# Shaping a nanobody against the YcgL domain protein BW247_15695

The target was BW247_15695, a bacterial YcgL domain-containing protein. Its site spans two helices, a strand and the loop leading toward the C-terminus.

Target sequence: MKCFVYRSERRADTYLYLPRADDFSTVPEALMRVFGKASLALEFELTPARKLAQAEPRQVMESLREQGFYLQMPPANETLI

Starting nanobody sequence: QVQLVESGGGSVQAGGSLRLSCAASGNTSSILNFGWFRQAPGKEREGVAALAILISVTYYADSVKGRFTVSLDNAKNTVYLQMNSLKPEDTALYYCAATNTFIARNVLRPSRYDYWGQGTQVTVSA

A model of the two together, with the target as the first chain:
């Protein structure tokens, strides 16, 4: 399936995956307010075997099927603080 | 690696109230959604209430709307389910669930959740 990945201008390392370019109609308005301005960063073909740096491909595919988008947050970095 | 521990279950008369707690521990900073589920004997597990943390939106099954309230205490990593006006049909084993995936649709579906507690029993007598 085709994926279009948008970077959040407001939130570091935060991305939104869509099945169609520039179609944010499936994304809750409240989420778009938190996410802020989106810019296209990448488009690619998503398959179950596709390696993703910060996400599981099957999880992304399920989210796209179930709700029409996938939100990638920065990794939960428990670096000691 | 998230551990969820429910508490607050018990027996109560119809019309009564109970407050369930779900304490989350482990790698909790990555949790984006919590859910409360229940299962009565001989029935499938069903979603009761859910919370999308990032956008502060709550979801409820029609059977509990207006009676149950889900809330979160971020400082304690604890999710609550306030159950008012309890009915015998609310009798079930109640589970807390969590996921690292942001979900805003079909949020009361058990398969959307990665982590589960062991459950706490709620019994409502007529």
């Amino acid at each position: 399936m085709k994926c279009f990945v948008y970077r959040s201008e407001r939130r570091a390392d935060t991305y939104l995956y869509l099945p169609r370019a520039d179609d944010f109609s499936t994304v809750p308005e409240a989420l778009m307010r938190v996410f802020g301005k989106a810019s296209l960063a990448l488009e690619f073909e998503l398959t179950p075997a596709r390696k993703l740096a910060q996400a599981e491909p099957r999880q992304v595919m399920e989210s796209l099927r179930e709700q029409g988008f996938y939100l990638q947050m920065p990794p939960a970095n428990e670096t000691l603080i | 690696q998230v551990q969820l521990v429910e508490s607050g279950g018990g027996s109560v008369q119809a019309g009564g109230s109970l407050r369930l707690s779900c304490a989350a521990s482990g790698n909790t900073s990555s949790i984006l959604n919590f859910g409360w589920f229940r299962q009565a004997p001989g029935k499938e597990r069903e979603g009761v209430a859910a919370l999308a943390i990032l956008i502060s939106v709550t979801y409820y099954a029609d059977s509990v709307k207006g009676r149950f309230t889900v809330s979160l205490d971020n400082a304690k990593n604890t999710v609550y389910l306030q159950m008012n006006s309890l009915k015998p049909e609310d009798t079930a084993l109640y589970y807390c669930a969590a996921t690292n995936t942001f979900i805003a649709r079909n949020v009361l579906r058990p398969s959307r959740y990665d982590y589960w507690g062991q459950g706490t029993q709620v019994t409502v007598s007529a």

Residues are numbered sequentially along each chain, without an antibody numbering scheme. All structures and binding effects here were computed, and none has been tested experimentally.

The target offered a hydrophobic patch, made of A30, L31, V34, F69, L71 and M73, and a polar helix face carrying Q59, E66 and Q67. In the starting model, the nanobody's L32 (CDR1), L54 and I55 (CDR2), and F102 (CDR3) covered the patch, while other CDR3 residues met the polar face. Each design was made from the best one so far, the working design, and compared with it.

## CDR1 and the polar helix face

The first mutation, N27W, replaced a CDR1 asparagine that had no consistent contact with the target. Predicted affinity was essentially unchanged, and the starting sequence remained the working design. The tryptophan reached T79 in the target's tail, probably too peripheral a contact to matter.

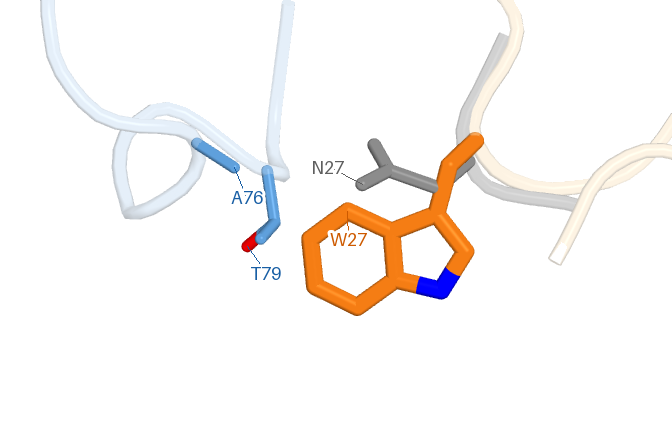
N27W near target A76 and T79, with the old side chain gray, the new one orange and target residues blue, as in all the close-ups. These views use one predicted model apiece and draw its polar contacts as dashes; the text counts only contacts that most of the models share.

In L32Q/R105K, the leucine had rested on target M73, while the CDR3 arginine lay against Q67 and hydrogen-bonded to it through the backbone. The pair was predicted to strengthen binding and became the working design. K105 kept both interactions, and Q32 only brushed M73. The contacts do not explain the gain, and neither mutation can be credited alone.

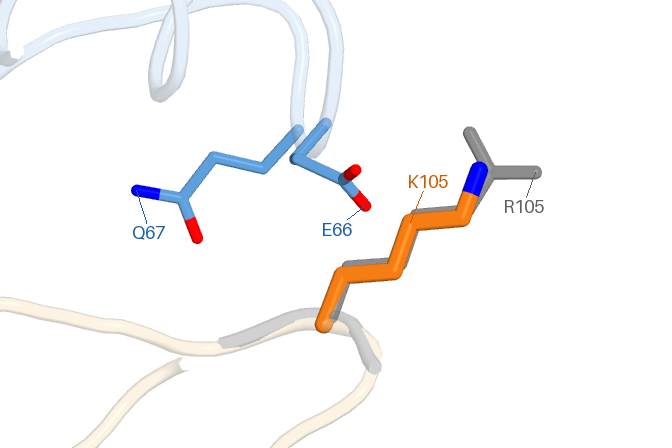
R105K beside target E66 and Q67.

R109K altered a CDR3 arginine that formed a salt bridge with target E66. The modelled interaction held level, and the arginine stayed. Lysine made the same bridge, so the two cations appeared interchangeable here.

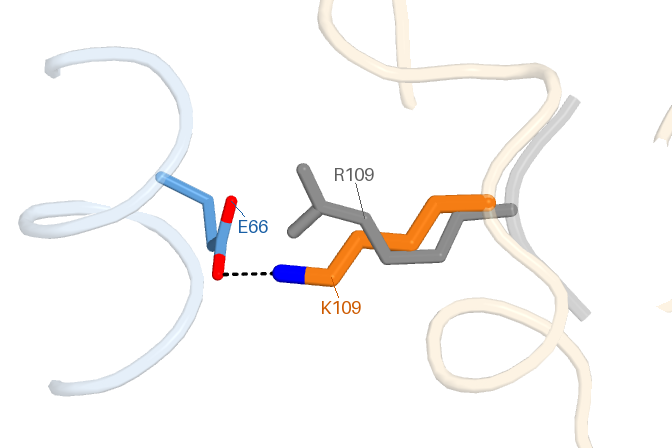
R109K with target E66.

## The hydrophobic patch and the CDR1 rim

Q32T/I55Y combined a change at the glutamine grazing target M73 with one at the isoleucine seated on A30 and L31. This design underperformed badly in silico and was dropped. T32 still grazed M73, and Y55 extended to V34, but CDR3 lost K105's backbone bond to Q67 and the contacts of N106 and R112 with E66. The bulky ring may have shifted the nanobody on its site, though the threonine could have contributed.

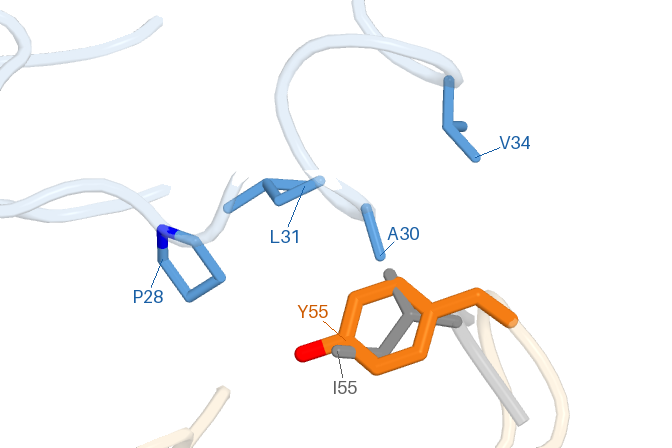
I55Y among target P28, A30, L31 and V34.

S30I/I103H changed two residues with marginal contacts, the serine at target A76 and the isoleucine at Q67. Predicted affinity decreased, so neither was kept. I30 settled onto A76, H103 remained marginal at Q67, and the nanobody's R112 gained a salt bridge to E66. These added contacts leave the decline unexplained.

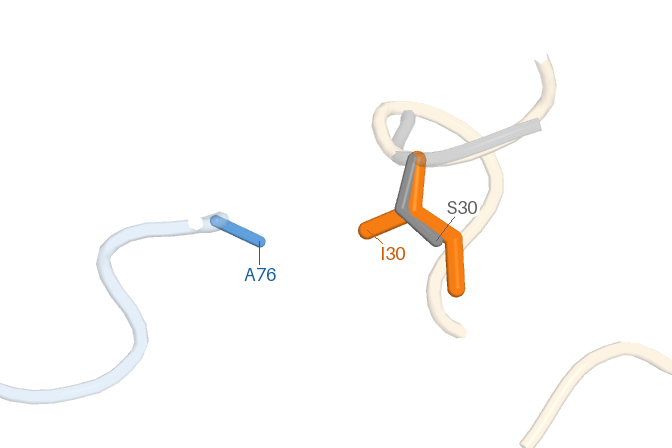
S30I next to target A76.

## CDR3 charge and the target's terminal loop

K105E/R112D reversed two charges, at the lysine lying along target Q67 and the arginine resting against E66. It was predicted to weaken binding severely and was discarded. No reliable pose emerged, so new contacts could not be assigned. Repulsion between the added carboxylates and target E66 is a plausible cause.

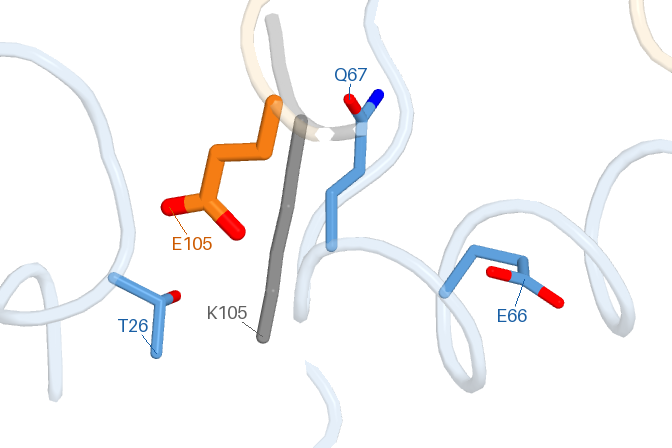
K105E, with the variant laid onto the earlier design's pose, near target T26, E66 and Q67.

Back in CDR1, S29W replaced a serine that just reached target A76. It was neither superior nor inferior by the score, and the working design stood. The indole lay against A76 and N77, but covering this probably exposed stretch of loop seemed to earn little.

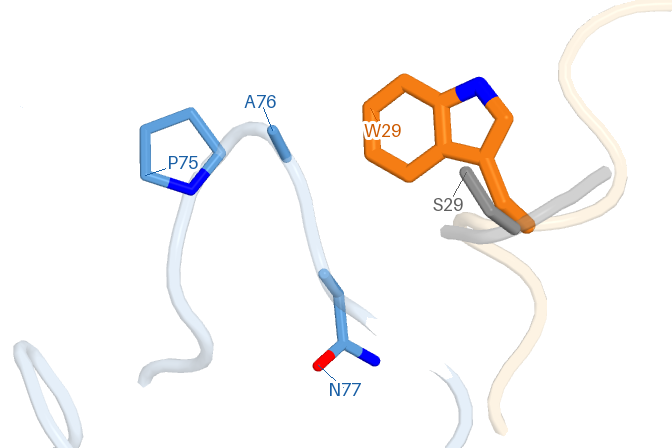
S29W alongside target P75, A76 and N77.

## The center of the interface

A104N enlarged a CDR3 alanine whose backbone hydrogen-bonded to target Q67. The modelled interaction became much weaker, and alanine was retained. The asparagine preserved that bond and pressed against P28 and F69. A polar amide between nonpolar rings probably gave up its water without finding new partners, and it may also have been too large for the space.

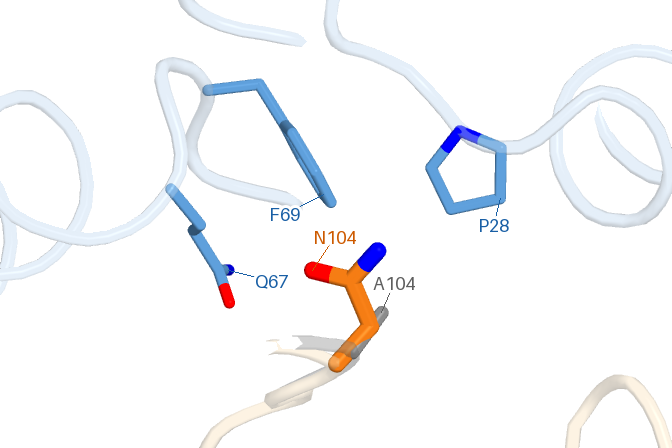
A104N with target P28, Q67 and F69.

In L54F/R112L, the CDR2 leucine had sat on target V34 and M73, and the arginine against E66. The design was inferior by the score and went no further. F54 spread onto R11, L31 and L71 as well, whereas L112 had no lasting contact and N106 lost its hydrogen bond to E66. The ring may have fitted less well despite its reach, or the cost may have arisen near E66.

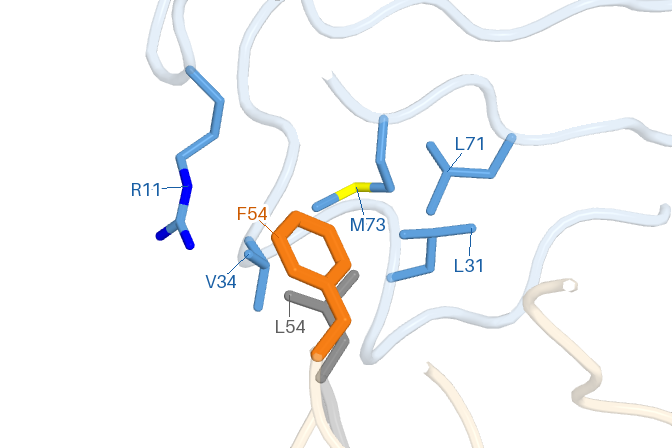
L54F surrounded by target R11, L31, V34, L71 and M73.

T101I exchanged a CDR3 threonine that hydrogen-bonded to target Q59. Predicted affinity increased, and the mutation joined L32Q/R105K in the working design. Isoleucine gave up the bond and made only light contact with Q59 and Y70. Perhaps the bond had been worth little in competition with water, and a nonpolar side chain with the same β-branching suited the spot better.

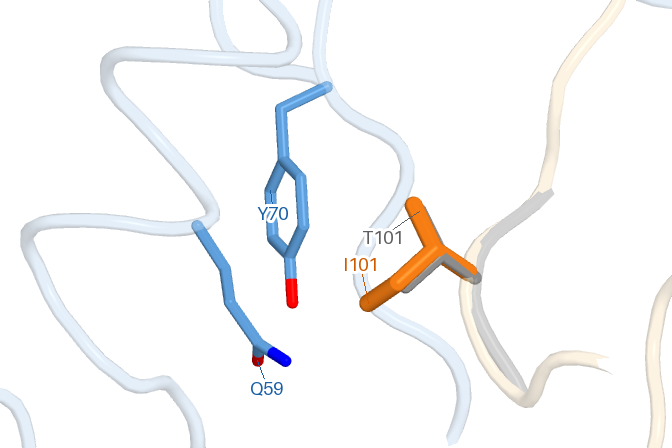
T101I near target Q59 and Y70.

## The edges of the site

S29P/R109S changed the serine now skimming target A76 and N77 and the arginine bridged to E66. It performed on a par with the working design in silico and was not adopted. Proline skimmed the same residues, while S109 made no persistent contact. The salt bridge therefore looked dispensable, unless the proline masked its loss.

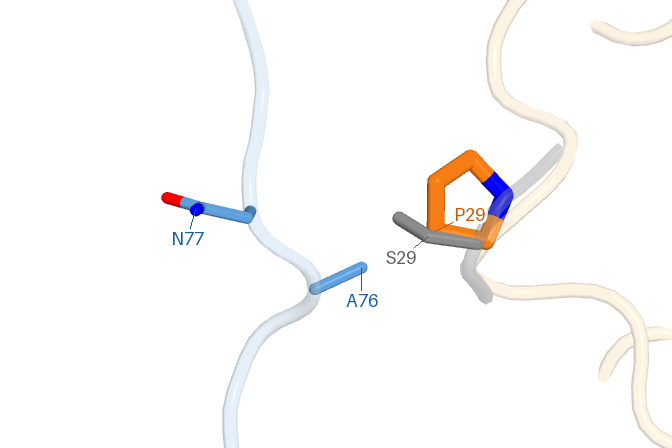
S29P beside target A76 and N77.

## CDR2 and CDR3 around the hydrophobic patch

L54M/I103L made two conservative swaps, at the leucine on target V34 and M73 and the isoleucine at the fringe of Q67. Predicted affinity fell sharply, and both were left behind. M54 added L71 to its neighbors, L103 stayed at the fringe, and the nanobody's A104 came against P28. Nothing in those contacts accounts for so large a drop. Methionine's flexibility or the loss of β-branching at 103 might have played a part.

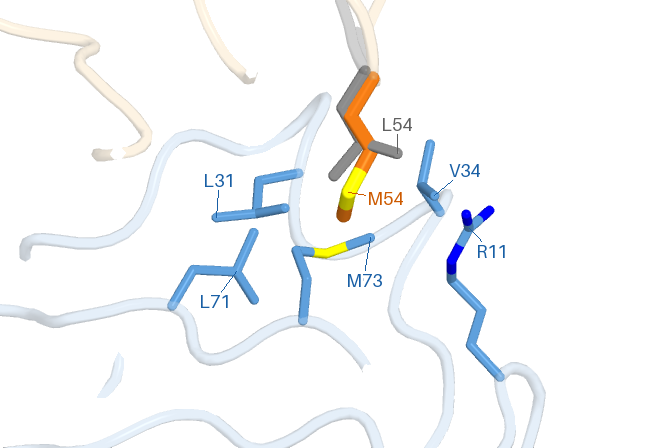
L54M with target R11, L31, V34, L71 and M73.

L54N/F102G changed that same leucine along with the phenylalanine that lay on target L31, F69 and L71 and hydrogen-bonded to Q67 through its backbone. The result was far inferior by the score and was set aside. The model could not place the nanobody with confidence. Removing the ring and making position 54 polar probably stripped away much of the hydrophobic anchor, although their shares cannot be separated.

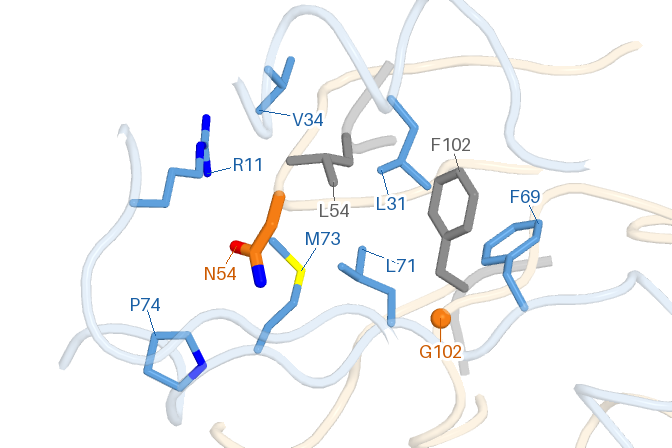
L54N/F102G at target R11, L31, V34, F69, L71, M73 and P74.

## The flanks and the CDR2 tip

N27M/R112N replaced an asparagine that by now brushed target A76 and the arginine against E66. No appreciable change in binding was predicted, so the working design continued. M27 also brushed A76, N112 had no stable contact, N106 lost its bond to E66, and A104 met P28. Those E66 contacts thus seemed expendable, which hints that phenylalanine caused the earlier decline with L54F/R112L.

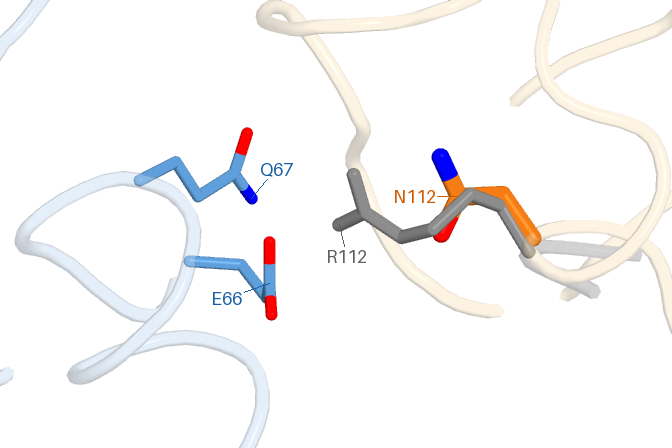
R112N near target E66 and Q67.

L54I/I55V reshaped the leucine on target V34 and M73 and its neighbor on A30 and L31. The modelled interaction got weaker, and the pair was not carried forward. Both residues kept their partners and I54 also reached R11, while N106 again lost its bond to E66. Altered branching at 54 or the shorter side chain at 55 may have loosened the fit.

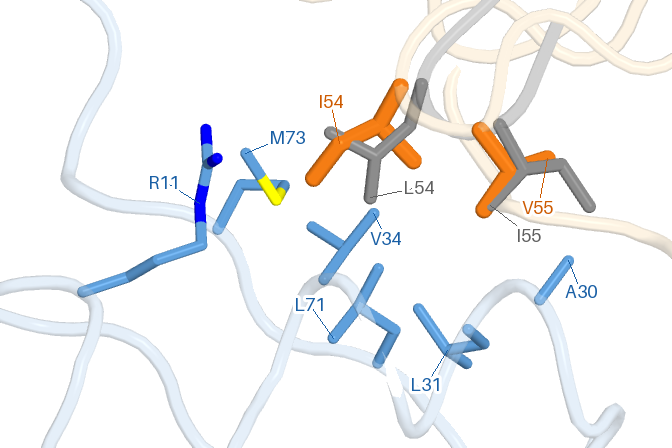
L54I/I55V against target R11, A30, L31, V34, L71 and M73.

L54G, made alone, removed the side chain covering target V34 and M73. It underperformed by a wide margin in silico, so leucine remained. Glycine scarcely reached V34 and lost M73 altogether. In CDR3, R112 left E66 and A104 met P28. This design isolated the importance of L54, which most likely lay in burying nonpolar surface, though glycine could also have made the loop more mobile.

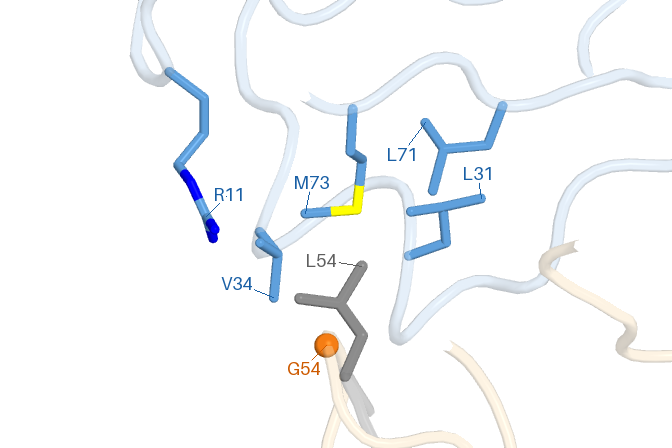
L54G facing target R11, L31, V34, L71 and M73.

## The C-terminal region and the polar helix

N27K put a positive charge in place of the asparagine at the edge of target A76. Predicted affinity stayed about the same, and the mutation was not taken up. The lysine approached E78 but formed no salt bridge. As with tryptophan and methionine, the position seemed too peripheral to have much influence.

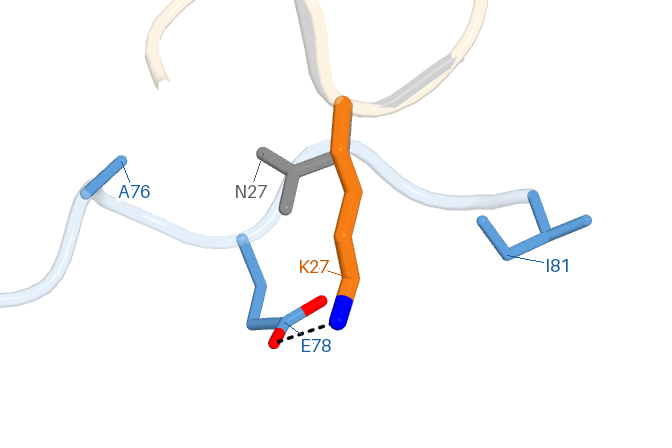
N27K near target A76, E78 and I81.

S30Q/I103W enlarged the serine that grazed target A76 and the isoleucine that grazed Q67. It outperformed the working design in silico and replaced it. Q30 lay on A76 and hydrogen-bonded to the backbone of P74, while W103 stretched across E62, S63, E66 and Q67. R112 traded its packing against E66 for a salt bridge, and the hydrogen bonds from N106 to E66 and from K105's backbone to Q67 disappeared.

The broad indole probably covered helix surface that histidine and leucine had not reached, and glutamine supplied a bond that isoleucine at 30 could not. Either or both may have produced the gain.

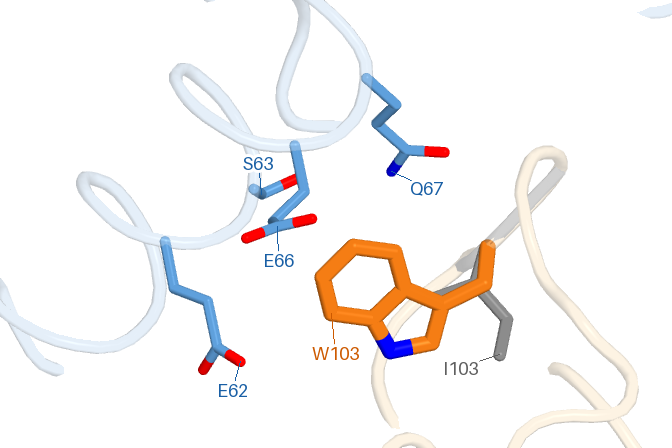
I103W along target E62, S63, E66 and Q67.

## What the target wants from a binder

The best design overall carried S30Q/L32Q/T101I/I103W/R105K. It was far superior to the start by the score, and its interface was modelled with confidence.

Final nanobody sequence: QVQLVESGGGSVQAGGSLRLSCAASGNTSQIQNFGWFRQAPGKEREGVAALAILISVTYYADSVKGRFTVSLDNAKNTVYLQMNSLKPEDTALYYCAATNIFWAKNVLRPSRYDYWGQGTQVTVSA

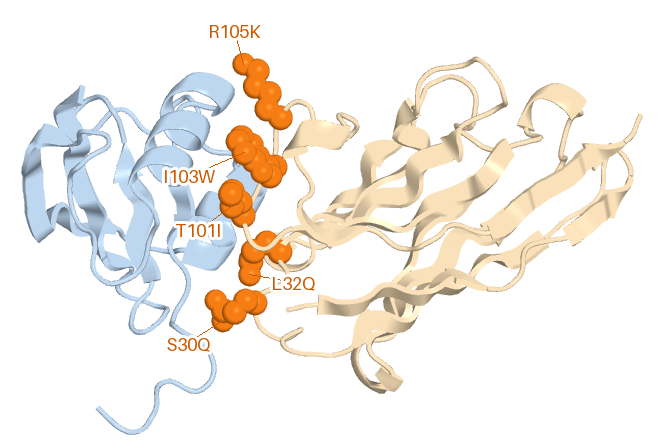
The final complex, with the target pale blue, the nanobody pale orange and the side chains that differ from the start as orange spheres.

The predictions favored a closely fitted hydrophobic center, with nanobody L54 on target V34 and M73, I55 on A30 and L31, and F102 on L31, F69 and L71. Evidence was clearest for L54, since positions 55 and 102 were changed only in pairs. Every design that replaced L54 fared worse, even when it reached more target residues.

Along the target's polar helix, the predictions favored nonpolar isoleucine at nanobody position 101 and a small alanine at 104, with the backbone of 102 and 104 bonded to Q67. Tryptophan at 103 across the helix and glutamine at 30 reaching the target's P74 backbone were favored together, as were glutamine at 32 and lysine at 105.

The nanobody's arginines at 109 and 112 bridged to target E66, but each could be replaced by a neutral polar residue in a paired design without predicted cost. Positions 27 and 29 tolerated varied side chains and gained nothing from them. The models argued against stripping or reshaping the hydrophobic anchors, placing asparagine at 104, or putting acidic residues at both 105 and 112 near E66.